# Fitting a nanobody to a DsrH/TusB sulfur relay protein

This site asked a binder to solve several chemical problems at once: cover aromatic and aliphatic side chains on a helix, accommodate the acidic residues around them, and satisfy the polar groups of a nearby strand. The target was a DsrH/TusB family sulfur relay protein from Kangiella, possibly a single domain of it, and the binder was a nanobody.

Target sequence: MKTLYILNNPQLFNQCSSAMNEEDALLLIENAVLLSDQLEPRPNYFVLEEDLIARGLNNNLEWQTKNYEGFVQLTLDCDKSVSWL

Starting nanobody: QVQLVESGGGLVQAGGSLRLSCAASGYTSGIFQQGWYRQAPGKERELVAGIMIRSGRTYYADSVKGRFTISRDNAKNTVYLQMNSLKPEDTAVYYCAALVNLGGVELYWGQGTQVTVSS

The predicted pose of the binder on its target:
Amino acid sequence: MKTLYILNNPQLFNQCSSAMNEEDALLLIENAVLLSDQLEPRPNYFVLEEDLIARGLNNNLEWQTKNYEGFVQLTLDCDKSVSWL
Amino acid sequence: QVQLVESGGGLVQAGGSLRLSCAASGYTSGIFQQGWYRQAPGKERELVAGIMIRSGRTYYADSVKGRFTISRDNAKNTVYLQMNSLKPEDTAVYYCAALVNLGGVELYWGQGTQVTVSS
């Protein structure tokens, strides 16, 4: 079972990541995209492109981004999702 | 829950135009994005056009760029797809879709509306 975790509160990252299994996916949205400048990228970590652009962030640590289609595809690729908001 | 209702499909000659509408009702405050997909017989469902609700950013498949325009009426919670210069290869069932936050994120589909472009 692969779960998509959707995080919008950067202060909840440790709680969210401790709940994840190794095969699960993480998508940062809204203010949580700030973590993409603080934390090392991983193959299962993603950041929403719209929210980077809205905040003027350059993605200097080269996190994998998702746009409209990518967000839909992540949702479809996972068996369920959890909003860690 | 969210309900999506498409309208505006039909039969049109090549080179003609149609305008599709997708009205959203129910719990619409949680919608992140809305868009249009299409599925021709024997083919996979594909994204045609999408709009991100908060930013207004739009997305288009390469095959429809310059011919199709997506727009949204925020007051009516309705998304439109203006389809111009229609080609026989645009023939498909067109589905409205919405990605909605309801504790987890869920993808909702409309019933689909048939668009048929005759040569």

Every structure and outcome here came from computation, and no affinity was measured. Numbering runs sequentially along each chain, without an antibody scheme.

In the starting model, the nanobody's CDR1 and CDR2 gathered around target Y68, F71 and the acidic E30 and E50, while CDR3 reached from target V72 and T75 to the strand bearing S81 and S83. Each trial mutated the current lead, initially this design, and mutations were carried forward only when the variant replaced that lead.

## Trial 1: Q34D and Y59L

Binder Q34 in CDR1 hydrogen-bonded through its backbone to target Y68, and binder Y59 in CDR2 packed against target N67 and Y68. The variant's predicted affinity was far lower than the current lead's. No reliable pose emerged. A new charge or the loss of an aromatic ring could each have disturbed the fit around Y68.

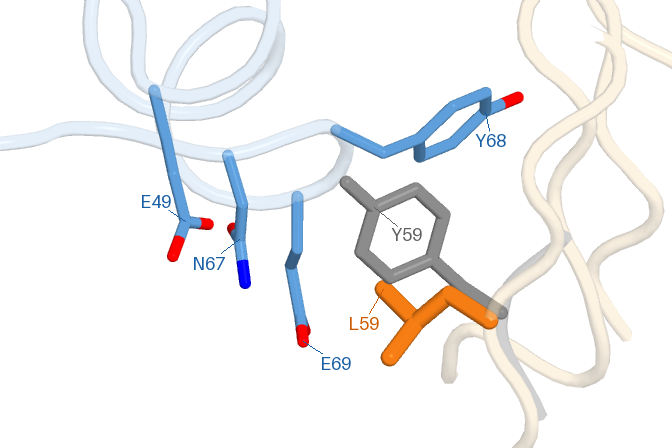
Y59L, overlaid on the earlier pose near target N67, Y68 and E69, with the old side chain gray, the new one orange and target residues blue. Each close-up shows one of several predicted models, with close polar atoms joined by dashes; a bond that most other predictions lack is treated as absent in the text.

## Trial 2: F32Q and G104A

Binder F32 in CDR1 lay against target I29 and F71, while G104 in CDR3 only grazed target S81 and S83. For this variant, modelled affinity fell far below the current lead's. The complex could not be placed with confidence. Glutamine probably made a poor cover for the hydrophobic patch, although the alanine may also have contributed.

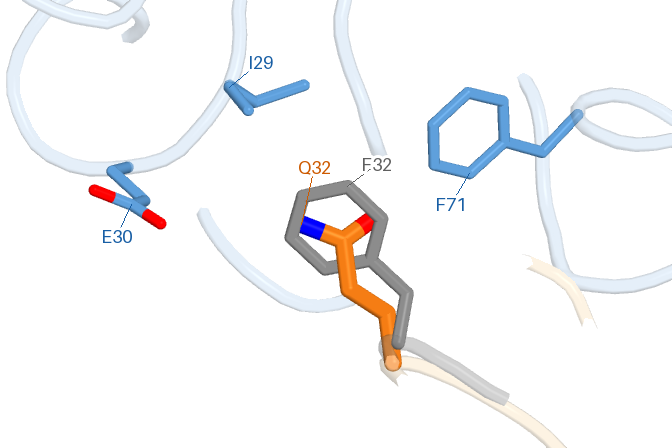
F32Q, overlaid on the earlier pose near target I29, E30 and F71.

## Trial 3: N101D and G104N

Both mutations fell in CDR3, where binder N101 hydrogen-bonded to target S83 and G104 brushed the same strand. The predicted outcome for target engagement was an improvement, and the variant became the current lead.

D101 kept the S83 bond, and N104 added one to the backbone of target S81. Binder V105 gained packing on target S81, and R57 on target A54. Binder G103 lost its backbone bond to target S83, Y59 left target N67, and L99 left target V72. The new amide plausibly helped secure the strand, but neither mutation was tested alone.

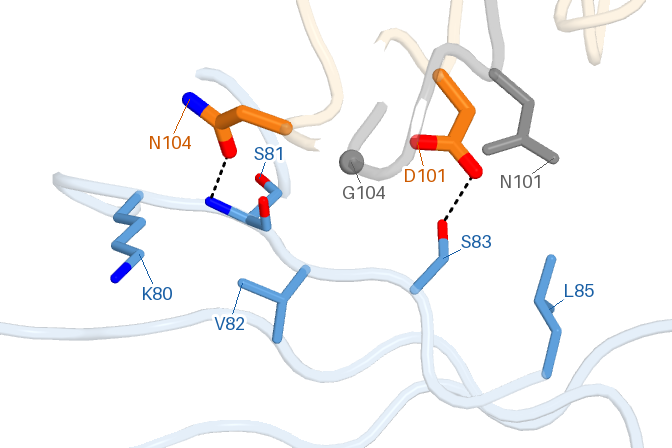
G104N and N101D beside target K80, S81, V82, S83 and L85.

## Trial 4: G50T and G103R

Binder G50 in CDR2 barely reached target Y68, and G103 in CDR3 barely reached target S81. This variant was predicted to bind far more weakly than the current lead, and it had no dependable pose. Glycine permits close approaches and unusual backbone angles, so either position may have mattered despite its faint contact.

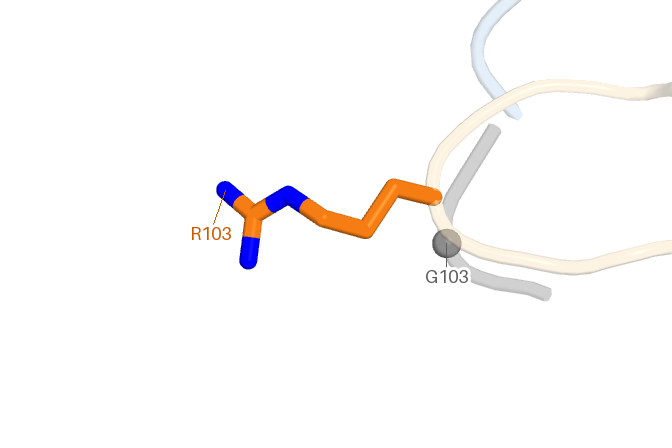
G103R, overlaid on the earlier pose, with no target residue close enough to draw.

## Trial 5: F32Y and D101N

Binder F32 packed on target I29 and F71, and D101 hydrogen-bonded to target S83. The variant's computed affinity was lower than the current lead's. Y32 and N101 preserved those contacts, while binder Y59 regained target N67 and R57 lost target A54. Such small shifts did not explain the decline.

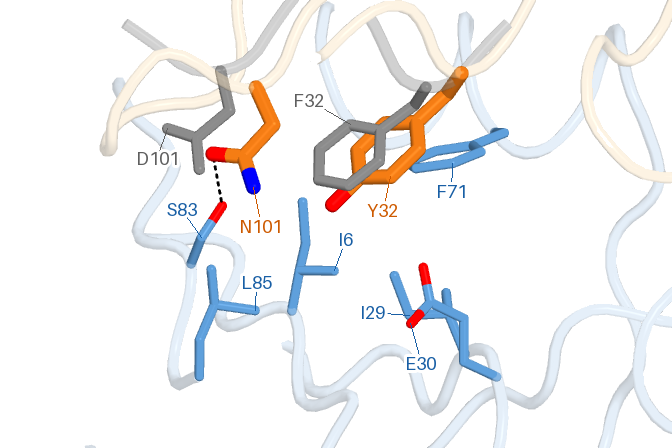
F32Y and D101N near target I6, I29, F71 and S83.

## Trial 6: R57S and L99S

Binder R57 in CDR2 rested on target E50, I53 and A54, and L99 in CDR3 on target F71 and T75. The expected result for engagement was a loss against the current lead. The pose was uncertain, but serine was probably too short and polar to replace the packing at one or both positions.

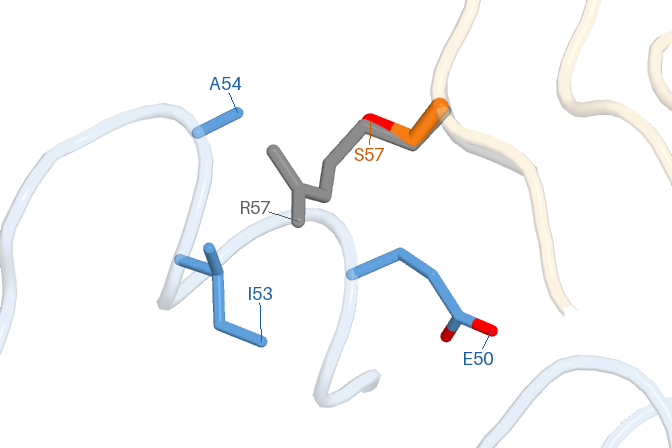
R57S, overlaid on the earlier pose near target E50, I53 and A54.

## Trial 7: R54T and E106K

Binder R54 in CDR2 packed against target E30 and formed a salt bridge with it, whereas E106 in CDR3 had no steady partner. The variant's predicted affinity was higher than the current lead's, and both mutations were carried forward.

T54 still packed on E30, now with a hydrogen bond. K106 found no steady partner either, and binder R57 lost target A54. The salt bridge was evidently dispensable in this pair. A short hydroxyl side chain may have served E30 well, or lysine may have suited the acidic target from a distance.

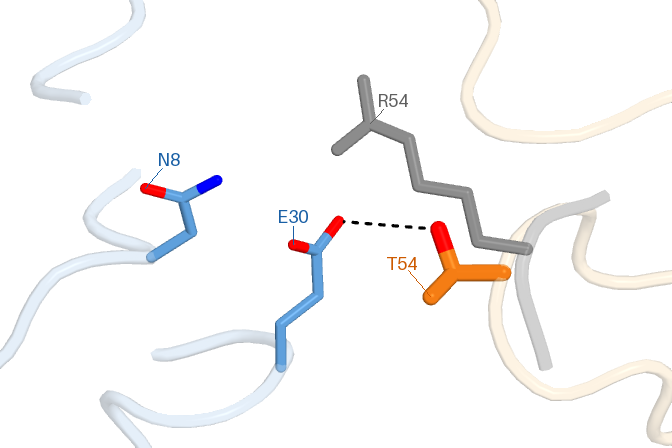
R54T beside target N8 and E30.

## Trial 8: Q33G and N104G

Binder Q33 in CDR1 packed on target Y68 and F71. Binder N104 lay against target K80 and bonded to the backbone of target S81. For this variant, modelled affinity was far below the current lead's.

G33 only skimmed Y68, and G104 only skimmed S81. Binder L99 gained target V72, and V105 altered its backbone bonding to target S81. Stripping side chains from both the helix contact and the strand contact likely outweighed those adjustments.

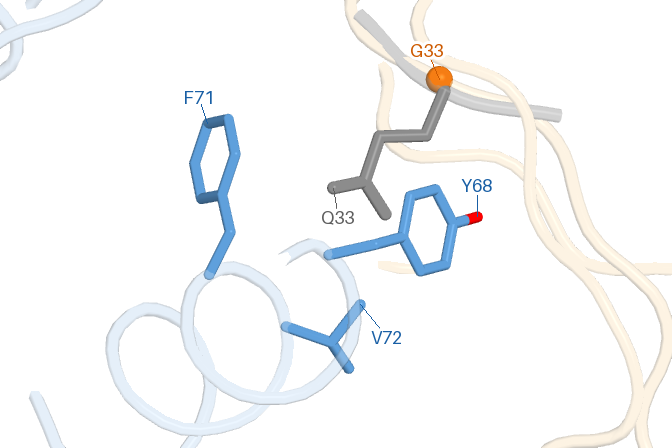
Q33G near target Y68, F71 and V72.

## Trial 9: F32Y and R57L

Binder F32 covered target I29 and F71, and R57 lay on target E50 and I53. The predicted effect on engagement was an improvement, making this variant the current lead.

Y32 kept the phenylalanine's contacts, reached target I6 and hydrogen-bonded to target S83. L57 packed on E50, I53 and target A54, though binder V105 lost its bond to the backbone of target S81. Tyrosine apparently linked the hydrophobic patch to the strand, while leucine suited the nonpolar helix surface. F32Y had made neither new contact in trial 5, so any benefit probably depended on the surrounding sequence.

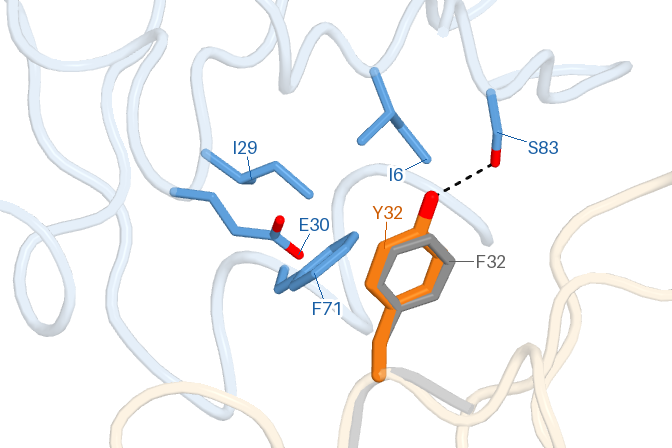
F32Y among target I6, I29, E30, F71 and S83.

## Trial 10: G50T and L99M

Binder G50 sat just within reach of target Y68, and L99 packed on target F71 and T75. The variant was expected to bind much less well than the current lead, and no convincing pose was found. G50T had now accompanied two steep declines, suggesting little room there, although methionine may also have fitted the helix poorly.

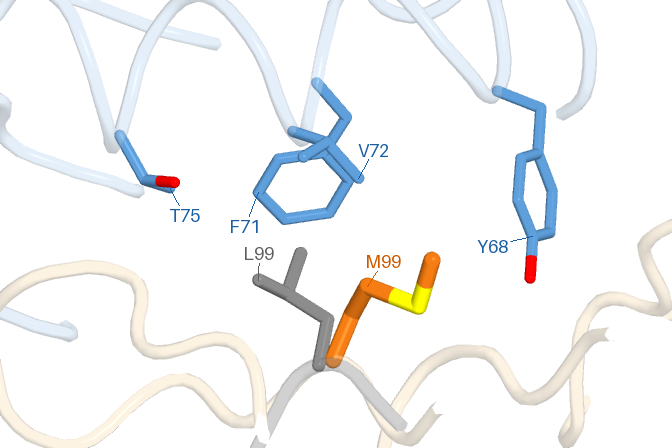
L99M, overlaid on the earlier pose near target Y68, F71, V72 and T75.

## Trial 11: S55K and V105T

Binder S55 in CDR2 lightly touched target D51 and A54, and V105 in CDR3 packed on target I6 and S81. This variant's computed affinity was far lower than the current lead's. Its placement was unreliable, leaving no evidence of a lysine salt bridge. Threonine matches valine in shape, but a hydroxyl against I6 may have been costly.

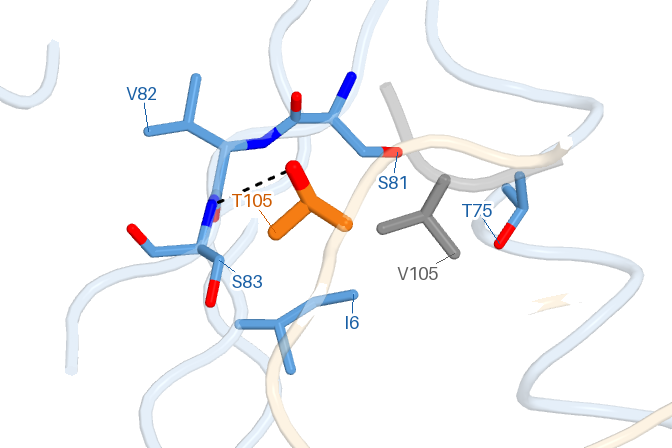
V105T near target I6, T75, S81 and S83.

## Trial 12: Q33L and N104H

Binder Q33 packed on target Y68 and bonded to its backbone, while N104 touched target K80 and bonded to the backbone of target S81. The modelled outcome was a large loss of engagement relative to the current lead.

L33 packed on target Y68, F71 and V72, and binder L107 gained target L76. However, both amide bonds vanished, H104 hardly met S81, binder Y32 left target I6, and T54 left target E30. Extra hydrophobic contact apparently could not replace the polar anchors.

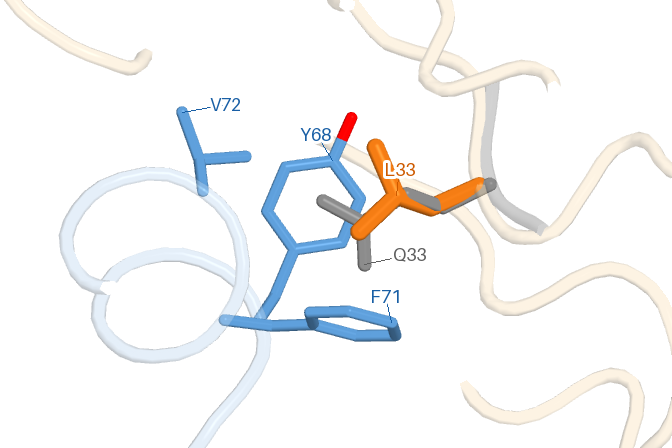
Q33L against target Y68, F71 and V72.

## Trial 13: G50Y and G103T

Binder G50 and G103 made only glancing contact with target Y68 and S81, respectively. The variant's predicted affinity was far beneath the current lead's. As in trial 4, replacing both glycines left no trustworthy pose. Crowding or backbone strain was plausible, but G103 was never changed without G50, so its own tolerance remained unknown.

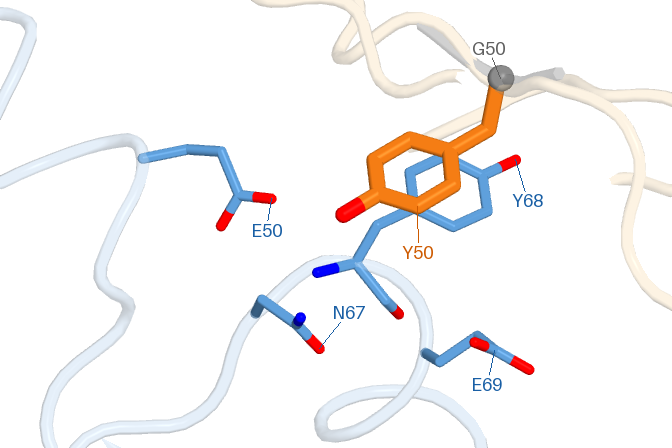
G50Y, overlaid on the earlier pose near target E50, N67, Y68 and E69.

## Trial 14: I51Q and D101T

Binder I51 in CDR2 scarcely touched target Y68, and D101 hydrogen-bonded to target S83. For this variant, expected affinity was much lower than the current lead's.

Q51 remained marginal, and T101 kept the S83 bond. Binder G103 and V105 gained backbone bonds to target S83 and S81, but N104 lost its hold on target K80 and S81. CDR3 may have settled less favorably. Alternatively, glutamine may have unsettled CDR2, since this isoleucine usually points into the nanobody's core.

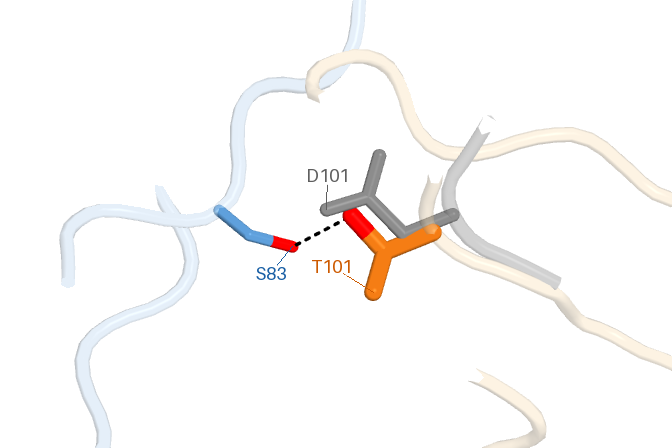
D101T beside target S83.

## Trial 15: G35L and Y59W

Binder G35 in CDR1 hydrogen-bonded through its backbone to target Y68, and Y59 packed on the same residue. The predicted consequence for engagement was a large loss against the current lead.

L35 instead touched target V72, and W59 target E69. Binder Q34 and framework L47 also lost target Y68, and M52 lost target E50. Binder L57 picked up target Y68, L107 reached target L76, and V105 regained its backbone bond to target S81. The added bulk seemed to have dislodged Y68 from its seat.

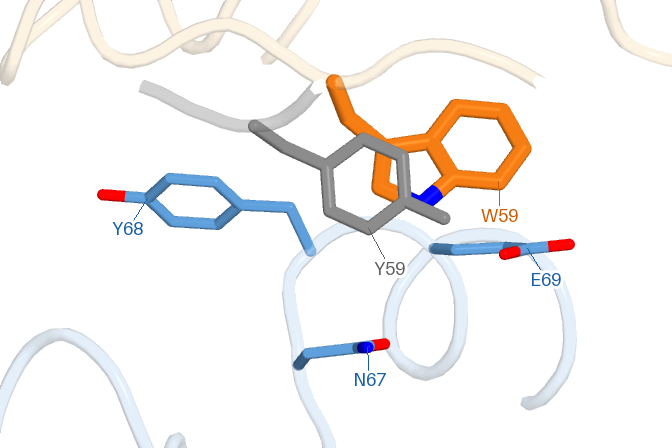
Y59W near target N67, Y68 and E69.

## Trial 16: G35S and T54L

Binder G35 made a backbone bond to target Y68, and T54 packed on and hydrogen-bonded to target E30. The variant's modelled affinity was far lower than the current lead's, with no well-defined pose. Even serine may have crowded Y68, and leucine could not offer E30 the polar partner that arginine and threonine had.

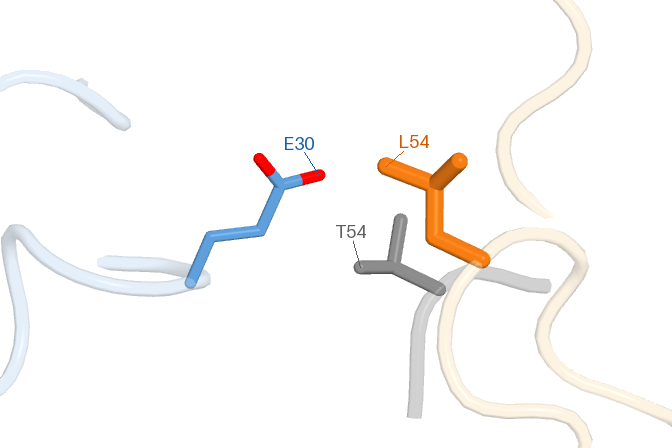
T54L beside target E30.

## Trial 17: G35Y and L99I

Binder G35 held target Y68 through its backbone, and L99 lay against target F71 and T75. For this variant, computed affinity fell far short of the current lead's. The binding geometry was unresolved. A large ring at position 35 probably obstructed Y68, in keeping with the other replacements there, so the trial said little about isoleucine.

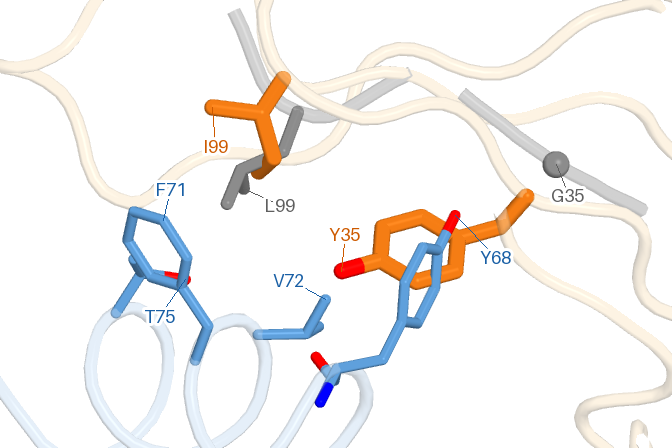
L99I and G35Y, overlaid on the earlier pose near target Y68, F71, V72 and T75.

## Trial 18: Q33V and Q34W

Binder Q33 packed on target Y68 and bonded to its backbone, while the backbone of binder Q34 also bonded to Y68. The expected effect on engagement was a large loss relative to the current lead. No credible pose resulted. Valine lacked the hydrogen-bonding amide, and tryptophan may have distorted the segment holding Y68.

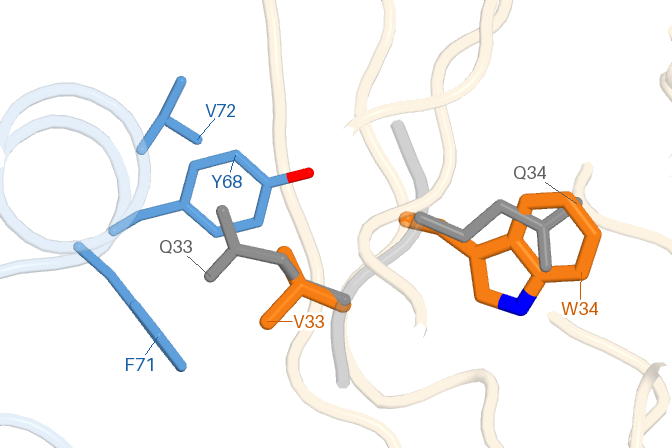
Q33V and Q34W, overlaid on the earlier pose near target Y68, F71 and V72.

## Trial 19: Y32M and D101N

Binder Y32 packed on target I6, I29 and F71, and both it and D101 hydrogen-bonded to target S83. The variant's predicted affinity was far lower than the current lead's.

M32 retained only F71, while N101 kept its S83 bond. Binder M52 lost target F71, N104 lost target K80, and V105 lost packing on target S81. Binder G103 and V105 gained backbone bonds to the strand, and L107 reached target L76. Losing the ring was a likely cause, though D101N had also accompanied the decline in trial 5.

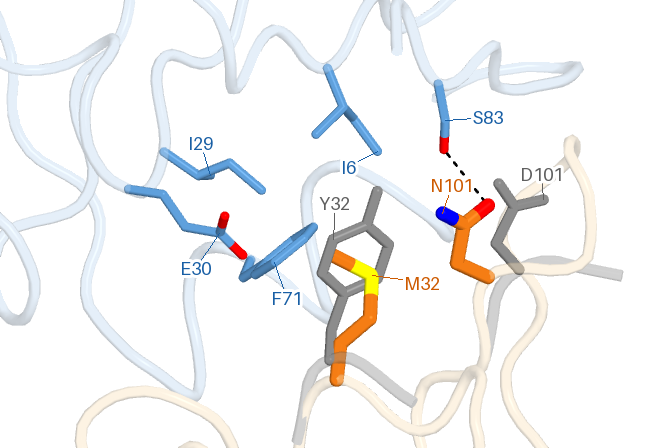
Y32M and D101N near target I6, I29, F71 and S83.

## What the predictions favor at this site

The best design came from trial 9 and carried F32Y, R54T, R57L, N101D, G104N and E106K. It was predicted to bind far better than the start, although confidence in its interface was only moderate.

Final nanobody: QVQLVESGGGLVQAGGSLRLSCAASGYTSGIYQQGWYRQAPGKERELVAGIMITSGLTYYADSVKGRFTISRDNAKNTVYLQMNSLKPEDTAVYYCAALVDLGNVKLYWGQGTQVTVSS

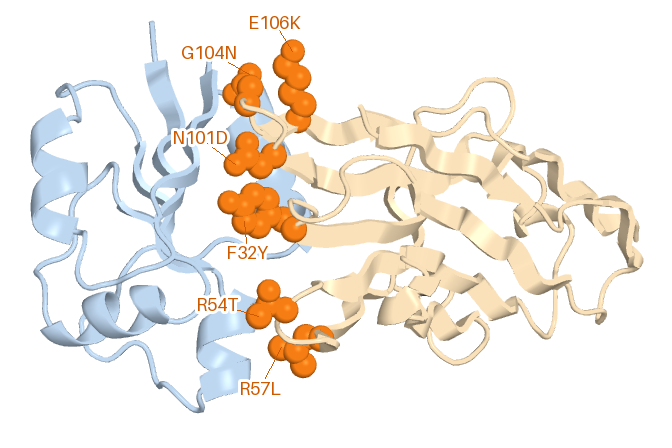
The whole final complex, with the target pale blue, the binder pale orange and side chains that differ from the start as orange spheres.

Because mutations came in pairs, every single-position preference remained an inference. The predictions favored a close seat for target Y68, built from the binder's Q33 amide, the backbones of Q34 and G35, and packing from L47, M52 and Y59. Beside it, they favored an aromatic ring at binder position 32 over target I29 and F71, with tyrosine able to reach target I6 and S83 as well.

Along the target strand, the favored CDR3 offered D101 to S83, the N104 amide to the S81 backbone, and nonpolar V105 to I6. Binder leucines covered the helices: L57 on target E50, I53 and A54, L99 on target F71 and T75, and L107 on target V72. Target E30 suited a polar partner at binder position 54, and neutral threonine was enough.

The predictions argued against adding side chains at binder G35 or G50 and, less certainly, G103. They also disfavored removing the ring at position 32, giving up the amides at 33 and 104, or replacing nonpolar packing with small polar groups. Above all, they favored keeping the hydrogen bonds around target Y68 intact over adding hydrophobic bulk beside it.